The target was a bacterial HPr domain-containing protein.

Target sequence: MQQVFVKFDDVDQVRNFVNVVNTVEANFELGSGRRIVDPKSILGVFALDLARPQRLVCDSDDSSMLEKISPFLVREKVG

Starting antibody Fv, with each chain numbered sequentially: VH: EVQLVQSGAEVKKPGESLKISCKGSGYTSTVYAMHWVRQAPGQRLEWMGSIIAIINETAYNQKFKDRFVFSLDTSVSTAYLQISSLKAEDTAVYYCARFDPDDTDYWGQGTTVTVSS VL: DIQMTQSPSSVSASVGDRVTITCSASQGIKRYLNWYQQKPGKAPKLLIYHASTLESGVPSRFSGSGSGTDFTLTISSLQPEDFATYYCQYDNNIILTFGGGTKLEIK

The two are predicted to dock like this:
């Protein structure tokens, strides 16, 4: 179980992110609070507030996922 | 205050078409999904599909792919449901519902459509 | 695809009673289950999202539980204003699927 934060600057980055996530054999959740989506679906991702960093949770411990999504990664400060 | 106001009741004959409007007000975000849900008399709520506002793209329940068209005119904050070739089984109350990412769901008051000879 | 089965289809109860409504999904949906209340002639109102999280402004007598395939809505002490039909709804933010509804009549 891995948790990271991602952010998108434009629609093209969202499309690229969804394409990358679809290459990963794992289950994902993107978002928090009321709206949580499967980021393998582009329509679901666009239903989130993409002006803010979004929490990405992955049920795999495989580090190759982090490498694939590295262009989108953001690190939020603790506390 | 956030409101969704739908167009008034319609009485139609089989084979005709109609267009329901759903006008929104009182919100500042353009990030939302607009859903369409119908409810035939005495029946359950039935999801028809949605349109994602920021990219103006739709997802349809397979049952509603043929005769039902969703559209959005962001310049007047209005969503539309167009139904062609009306059938008696289309008799229902039609709701629009706006789902914002960090806010509650907002529902229109419903539009009653009656299709009969 | 995923089907939602609600039980019972109707229930009669007295003010002050504890009422429990169940909802079953045809396959696992994790916690992505909402509960709605609908009064005659009105649009549905969200009560609970993600199986157990109470929507703002909803009285604490409403509670939800469950995950996976089996979910419950509980009203701990029924009030006259709780007369309504209750729907469970699977919501994966792309597809919504409603249960058949449970009509709650207060005697």
């Amino acid at each position: 179980m891995q948790q990271v934060f991602v952010k998108f600057d434009d629609v093209d980055q969202v499309r690229n992110f969804v394409n990358v996530v679809n290459t990963v054999e794992a289950n994902f959740e993107l978002g928090s609070g009321r709206r949580i989506v499967d980021p393998k679906s582009i329509l679901g991702v666009f239903a989130l507030d993409l002006a803010r960093p979004q929490r990405l949770v992955c049920d795999s411990d495989d580090s190759s996922m982090l490498e694939k999504i590295s262009p989108f990664l953001v690190r939020e400060k603790v506390g | 205050e956030v409101q969704l106001v739908q167009s008034g009741a319609e009485v139609k004959k089989p084979g005709e078409s109609l267009k329901i409007s759903c006008k929104g007000s009182g919100y500042t975000s353009t990030v939302y999904a607009m859903h369409w849900v119908r409810q035939a008399p005495g029946q359950r709520l039935e999801w028809m599909g949605s349109i994602i506002a920021i990219i103006n793209e739709t997802a349809y329940n397979q049952k509603f792919k043929d005769r039902f068209v969703f559209s959005l005119d962001t310049s007047v904050s209005t969503a539309y449901l167009q139904i062609s070739s009306l059938k008696a089984e289309d008799t229902a109350v039609y709701y629009c519902a706006r789902f914002d990412p960090d806010d509650t769901d907002y529902w229109g008051q419903g539009t009653t459509v009656t299709v009969s000879s | 695809d995923i089907q939602m089965t609600q039980s019972p289809s109707s229930v009669s109860a007295s003010v002050g009673d504890r009422v429990t409504i169940t909802c079953s999904a045809s396959q696992g949906i994790k916690r992505y289950l909402n509960w709605y209340q609908q009064k005659p002639g009105k649009a549905p109102k969200l009560l609970i999202y993600h199986a157990s999280t109470l929507e703002s402004g909803v009285p604490s007598r409403f509670s939800g539980s469950g995950s996976g395939t089996d979910f419950t809505l509980t009203i701990s002490s029924l009030q006259p204003e709780d007369f309504a039909t209750y729907y469970c709804q699977y919501d994966n933010n792309i597809i919504l699927t409603f249960g058949g509804g449970t009509k709650l009549e207060i005697k």

All structures and outcomes here came from computational prediction, and none was measured in an assay.

In the first round, heavy-chain Ile55Phe and Asp103Ser together underperformed the starting design in silico by a wide margin. Ile55, in CDR-H2, had rested against target Phe46, while Asp103, in CDR-H3, had formed a backbone hydrogen bond with target Arg34. The variant could not be placed reliably on the target, and neither substitution could be singled out. The starting design remained the parent, the best design so far.

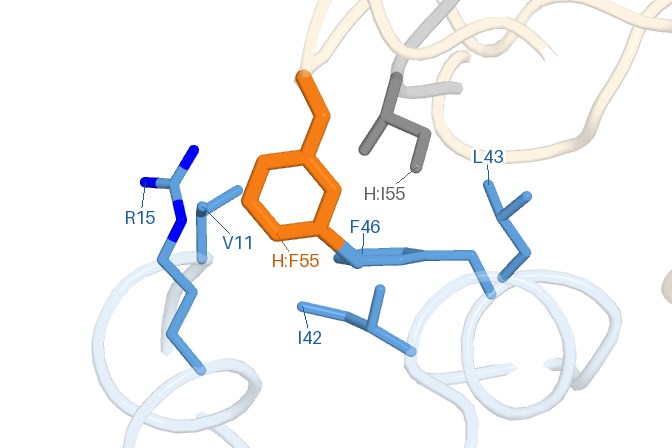
Heavy-chain Ile55Phe near target Leu43 and Phe46, with the old side chain gray, the new one orange and target residues blue. The close-ups each come from a single predicted structure, whose polar contacts are dashed; some don't hold up in repeat predictions, and the text doesn't count them.

Heavy-chain Phe99Gln, combined with light-chain Asn93Phe and Ile94Thr, was predicted to be deleterious. Phe99 had lain against target Arg35. In CDR-L3, Asn93 had hydrogen-bonded to the backbone of target Ile36, and Ile94 had touched target Ser41 and Gly44. Phenylalanine cannot reproduce asparagine's side-chain hydrogen bonding, but the variant's pose was too uncertain to establish a cause.

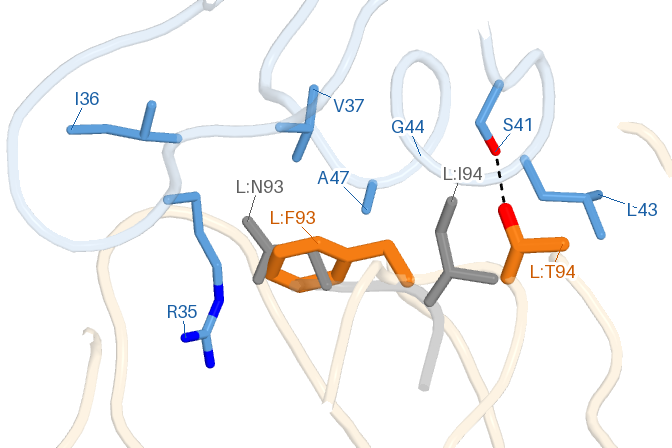
Light-chain Asn93Phe and Ile94Thr beside target Ile36, Val37, Ser41 and Gly44.

Heavy-chain Ile55Met, made alone, was predicted to be strongly deleterious. The parent's contact with target Phe46 gave way to an unresolved binding mode. Since methionine is also hydrophobic, the site may have depended on isoleucine's compact, branched shape, which the earlier phenylalanine likewise lacked.

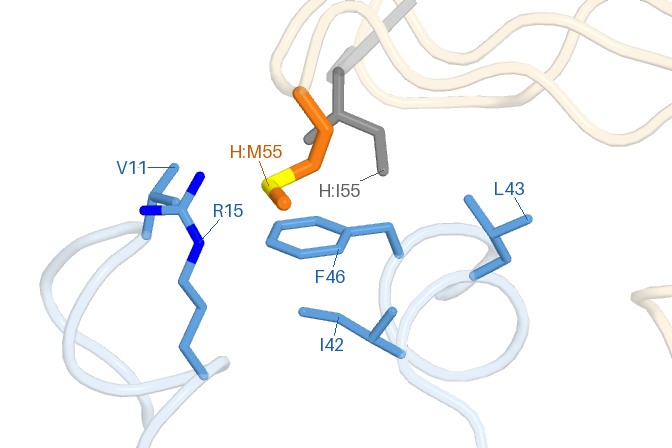
Heavy-chain Ile55Met near target Val11, Leu43 and Phe46.

The next round joined heavy-chain Thr58Asp to light-chain Arg31Gln and Ile94Thr, and markedly underperformed in silico. Thr58 had only grazed target Leu43, whereas Arg31, in CDR-L1, had formed a salt bridge with target Glu29. The set removed that charge pair, put an acid near a leucine and made position 94 more polar. With no dependable pose, these possible costs could not be separated.

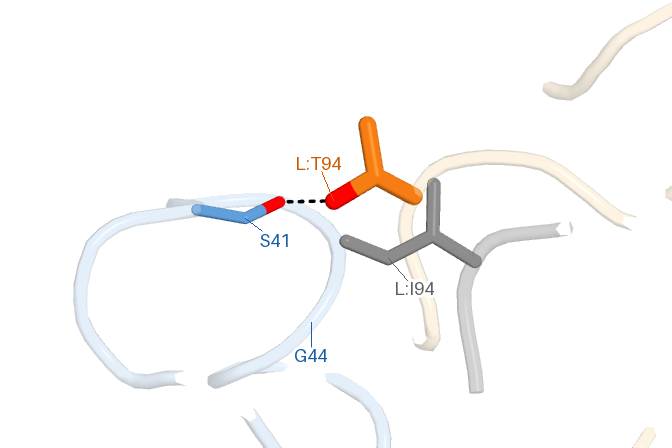
Light-chain Ile94Thr beside target Ser41 and Gly44.

Light-chain Arg31Tyr outperformed the parent in silico and was carried forward. Tyrosine replaced the salt bridge to target Glu29 with a hydrogen bond and also packed against that residue. Elsewhere, heavy-chain Tyr32 gained packing and a hydrogen bond with target Asp49, and light-chain Asn93 reached target Arg35. A ring bearing a hydroxyl apparently suited this strand residue better than a flexible positive charge, although the distant adjustments may have contributed.

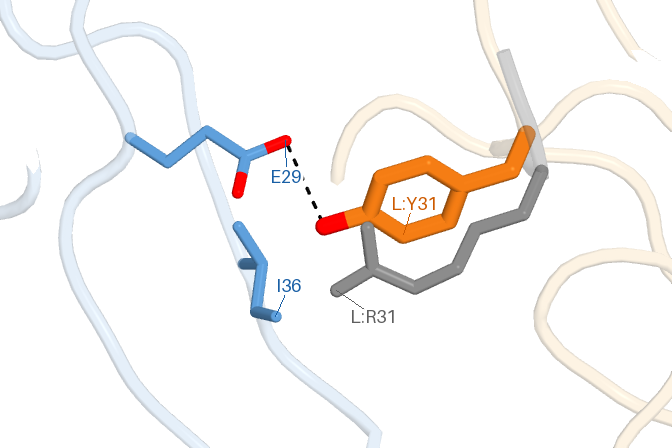
Light-chain Arg31Tyr with target Glu29 and Ile36.

Heavy-chain Asp105Glu was predicted to be neutral and was not retained. Both acids formed a salt bridge with target Arg34, suggesting that the charge pair could accommodate an extra methylene. Light-chain Asn93 lost its contact with target Arg35 at no evident cost.

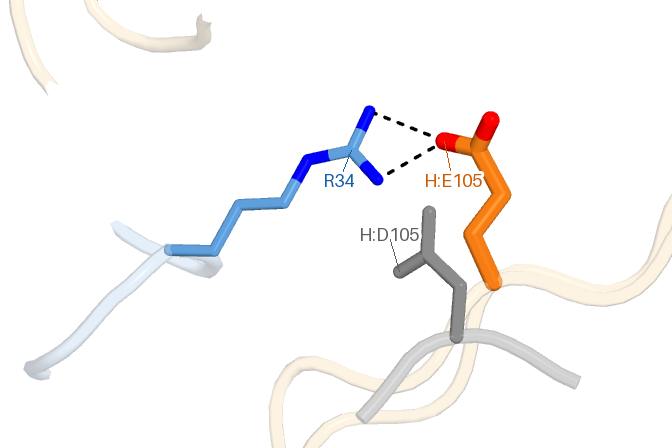
Heavy-chain Asp105Glu with target Arg34.

A large drop in predicted performance followed heavy-chain Asp102Glu with light-chain Tyr31Gln and Tyr49Ile. Asp102 had paired with target Arg52, Tyr31 had engaged target Glu29, and the framework residue Tyr49 had lain against target Arg34. The acid kept its charge, but both aromatic rings were removed. No credible complex emerged to show which change mattered.

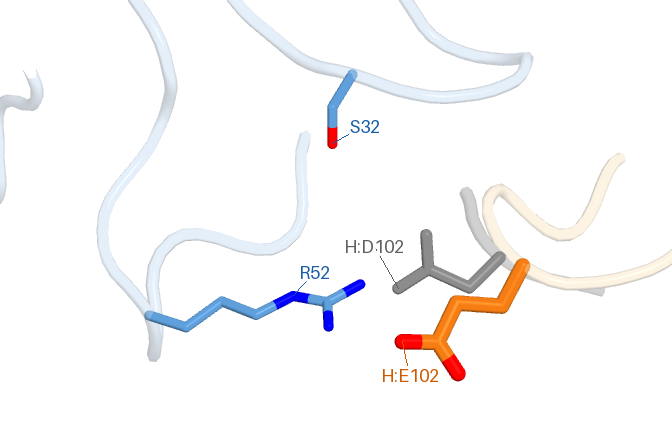
Heavy-chain Asp102Glu near target Ser32 and Arg52, with the variant superimposed on the parent's pose.

On its own, light-chain His50Tyr proved strongly deleterious in the prediction. This CDR-L2 histidine had hydrogen-bonded to the backbone of target Arg34 while packing against Arg34 and Ile36. The tyrosine variant had no well-defined pose. Its longer side chain probably could not present a polar atom where the small imidazole ring had met the target loop.

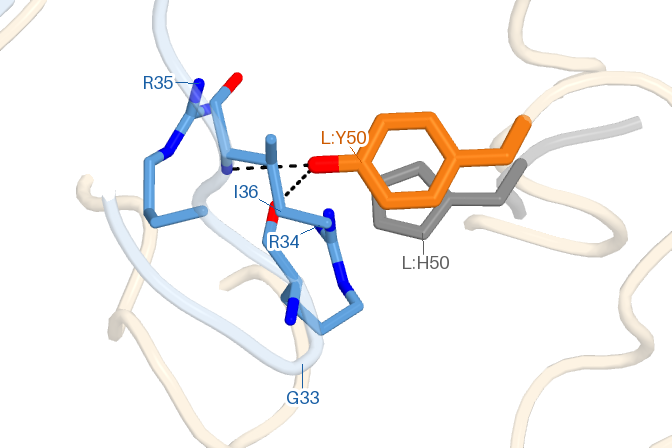
Light-chain His50Tyr beside the target loop from Gly33 to Ile36.

Pairing heavy-chain Pro101Leu with light-chain Tyr49Ile underperformed in silico. Pro101 had touched target Arg35, but leucine made no persistent contact, and heavy-chain Tyr32 lost its interactions with target Asp49. Light-chain Ile49 still packed against target Arg34. Removing proline's backbone constraint may have loosened CDR-H3, though the substitutions were not tested separately.

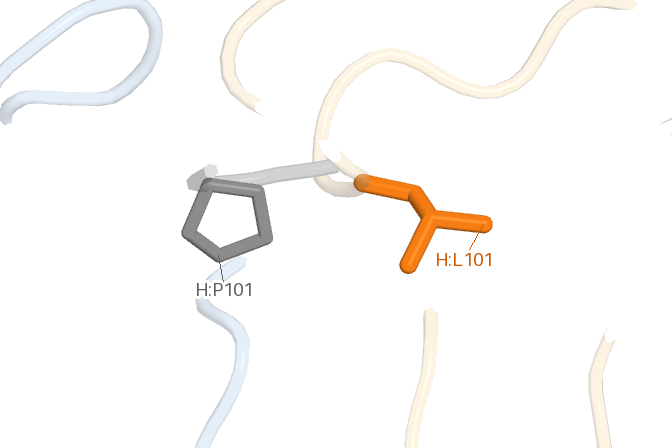
Heavy-chain Pro101Leu, with the parent superimposed on the new pose and no target residue close enough to draw.

Light-chain Lys30Trp and Ile94Val were jointly predicted to be deleterious. Lys30 had scarcely reached target Glu29, whereas tryptophan packed against target Asn27 and Glu29. Meanwhile, light-chain Tyr31 stopped packing against Glu29, and Val94 kept isoleucine's contact with target Leu43 but lost Gly44. The bulky indole may have displaced its useful neighbor, so new contact did not necessarily mean a better fit.

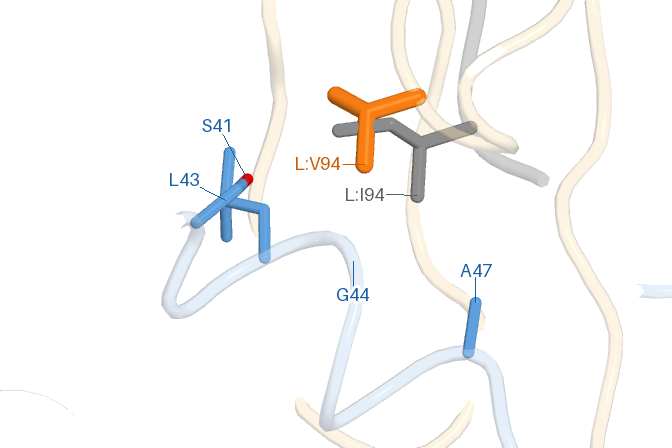
Light-chain Ile94Val near target Ser41, Leu43, Gly44 and Ala47.

Heavy-chain Asp100Asn also underperformed the parent in silico. Aspartate had only brushed target Arg35, and asparagine was similarly marginal to Arg34 and Arg35, so direct contacts did not explain the result. The negative charge may have helped at longer range near these arginines, or supported the shape of CDR-H3.

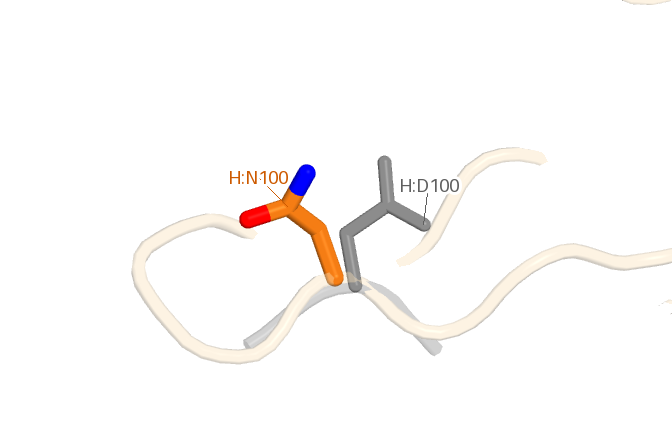
Heavy-chain Asp100Asn, with no target residue close enough to draw.

For light-chain Tyr31Lys with Tyr32Met, the prediction was strongly deleterious. Both tyrosines had hydrogen-bonded to target Glu29, and the variant could not be positioned with confidence. Lysine offered a complementary charge, but that did not rescue the pair of substitutions, consistent with the earlier preference for tyrosine over arginine at position 31.

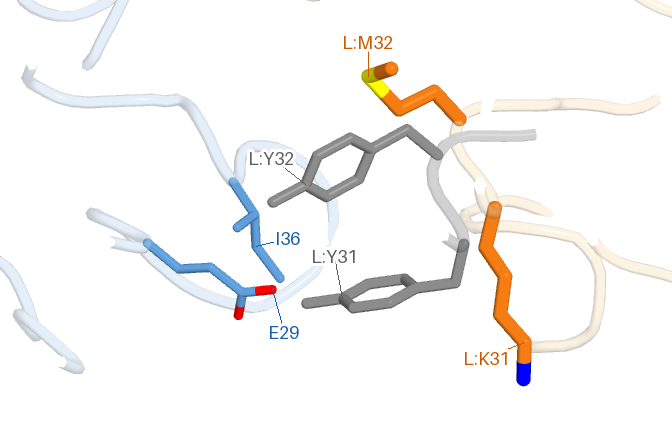
Light-chain Tyr31Lys and Tyr32Met with target Glu29 and Ile36.

Heavy-chain Tyr32Phe together with light-chain Ile94Gly was predicted to be beneficial, and the variant became the parent. In CDR-H1, Phe32 still packed against target Asp49 but gave up the hydrogen bond and the contact with target Leu48. Gly94 relinquished target Leu43 and Gly44. Its neighbor Asn93, however, left target Arg35, gained a hydrogen bond to the backbone of target Asp38 and packed against Ser41. Glycine may have let CDR-L3 settle in a way that branched residues could not, although neither substitution was isolated.

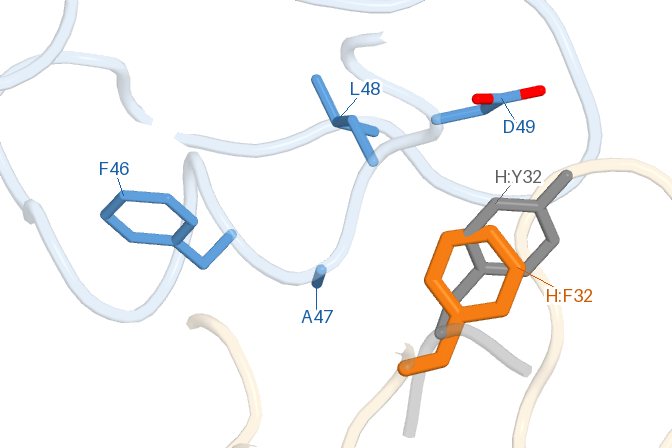
Heavy-chain Tyr32Phe beside target Phe46, Leu48 and Asp49.

The reversion heavy-chain Phe32Tyr, accompanied by light-chain Asp91Tyr, underperformed severely in silico. Asp91 lost its salt bridge with target Arg35, leaving Tyr91 merely packed against it, and the restored Tyr32 shifted from target Asp49 to a glancing contact with Phe46. Heavy-chain Thr30 gained hydrogen bonds to target Asp49 and the Ala51 backbone, but heavy-chain Pro101 lost Asp49 and light-chain Asn93 lost its bond to target Asp38. Since earlier parents had carried heavy-chain Tyr32, replacing the acid was the likelier cause, though this remained an inference.

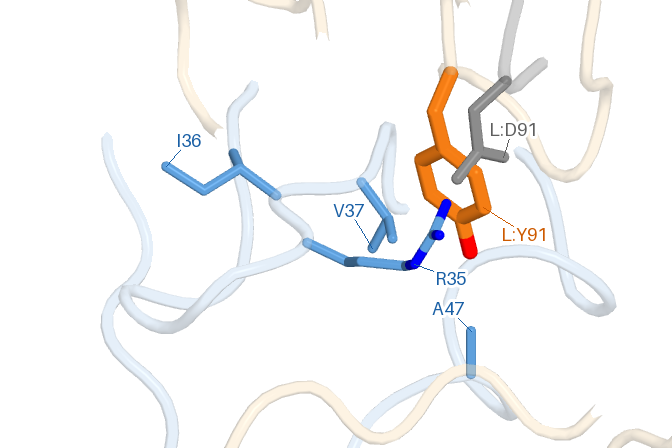
Light-chain Asp91Tyr among target Arg35, Ile36, Val37 and Ala47.

Three heavy-chain substitutions, Phe32Trp, Ile52Leu and Phe99Gln, together outperformed the parent in silico and were all kept. Leu52 packed against target Leu43 and Phe46, which isoleucine had by then only skimmed. Gln99 similarly turned a marginal contact with target Arg35 into packing, while Trp32 lost Asp49 and had no stable target partner. Leucine's different branching may have suited the hydrophobic helix surface, and glutamine the polar surroundings of arginine, but the gain belonged to the set. Phe99Gln had, after all, also appeared in a deleterious combination.

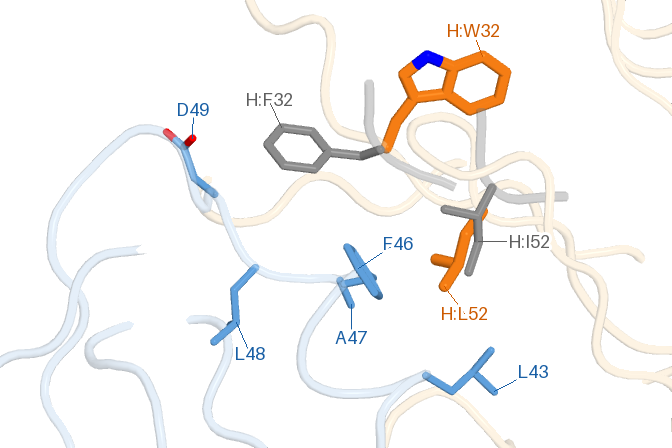
Heavy-chain Ile52Leu and Phe32Trp near target Leu43, Phe46, Leu48 and Asp49.

Light-chain His50Met was predicted to be deleterious. Methionine preserved packing against target Ile36 but lost both the packing and the backbone hydrogen bond with target Arg34. Taken with the tyrosine result, this suggested that the position needed histidine's combination of compact shape and hydrogen bonding.

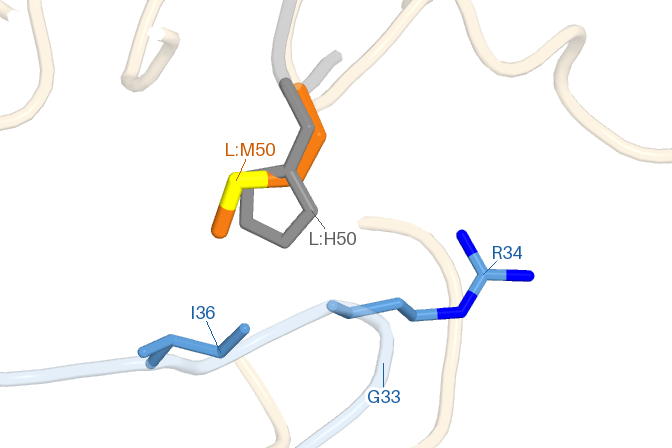
Light-chain His50Met beside target Gly33, Arg34 and Ile36.

Light-chain Glu55Asp left predicted performance essentially unchanged, and the parent stood. The shorter CDR-L2 acid maintained the salt bridge with target Arg34. As at heavy-chain position 105, the flexible arginine seemed able to meet a carboxylate of either length.

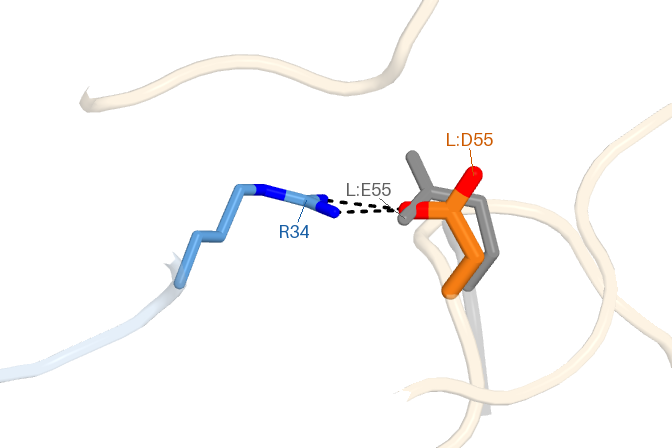
Light-chain Glu55Asp with target Arg34.

The best design carried heavy-chain Tyr32Trp, Ile52Leu and Phe99Gln with light-chain Arg31Tyr and Ile94Gly. It far outperformed the starting design in silico, and its interface was predicted with confidence.

Final sequence: VH: EVQLVQSGAEVKKPGESLKISCKGSGYTSTVWAMHWVRQAPGQRLEWMGSILAIINETAYNQKFKDRFVFSLDTSVSTAYLQISSLKAEDTAVYYCARQDPDDTDYWGQGTTVTVSS VL: DIQMTQSPSSVSASVGDRVTITCSASQGIKYYLNWYQQKPGKAPKLLIYHASTLESGVPSRFSGSGSGTDFTLTISSLQPEDFATYYCQYDNNGILTFGGGTKLEIK

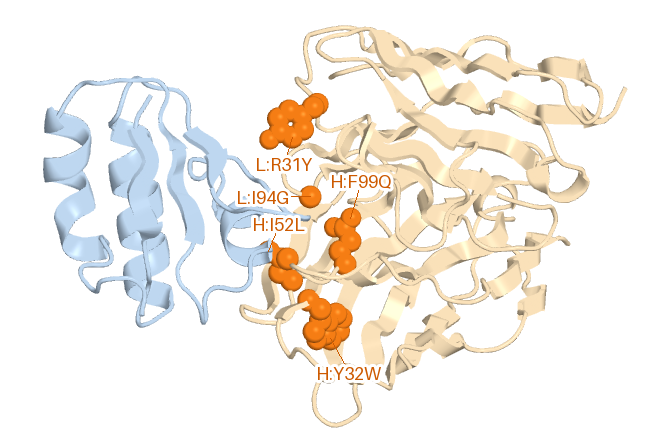
The final complex, with the target pale blue, the binder pale orange and side chains that differ from the start as orange spheres.

Overall, the predictions favored a binder that met the target's Arg34 to Asp38 loop with acids and well-placed hydrogen bonds. Target Arg34 was engaged by light-chain Tyr49, His50 and an acid of either length at position 55, along with a backbone hydrogen bond from heavy-chain Asp103. Target Arg35 was met by heavy-chain Gln99 and Asp100, and target Asp38 by light-chain Asn93, with glycine beside it. Around this loop, target Glu29 favored the light-chain tyrosines at 31 and 32, supported by Lys30, while target Arg52 paired with heavy-chain Asp102. The hydrophobic patch of target Val11, Leu43 and Phe46 favored branched aliphatic residues at heavy-chain positions 52, 54 and 55, with heavy-chain Pro101 covering target Leu48 and Asp49.

The predictions most clearly disfavored replacing light-chain His50 with tyrosine or methionine, heavy-chain Ile55 with methionine, or heavy-chain Asp100 with asparagine. Evidence from combined substitutions also argued, less directly, against removing light-chain Asp91, the CDR-L1 tyrosines or heavy-chain Pro101, and against placing a bulky ring at light-chain position 30.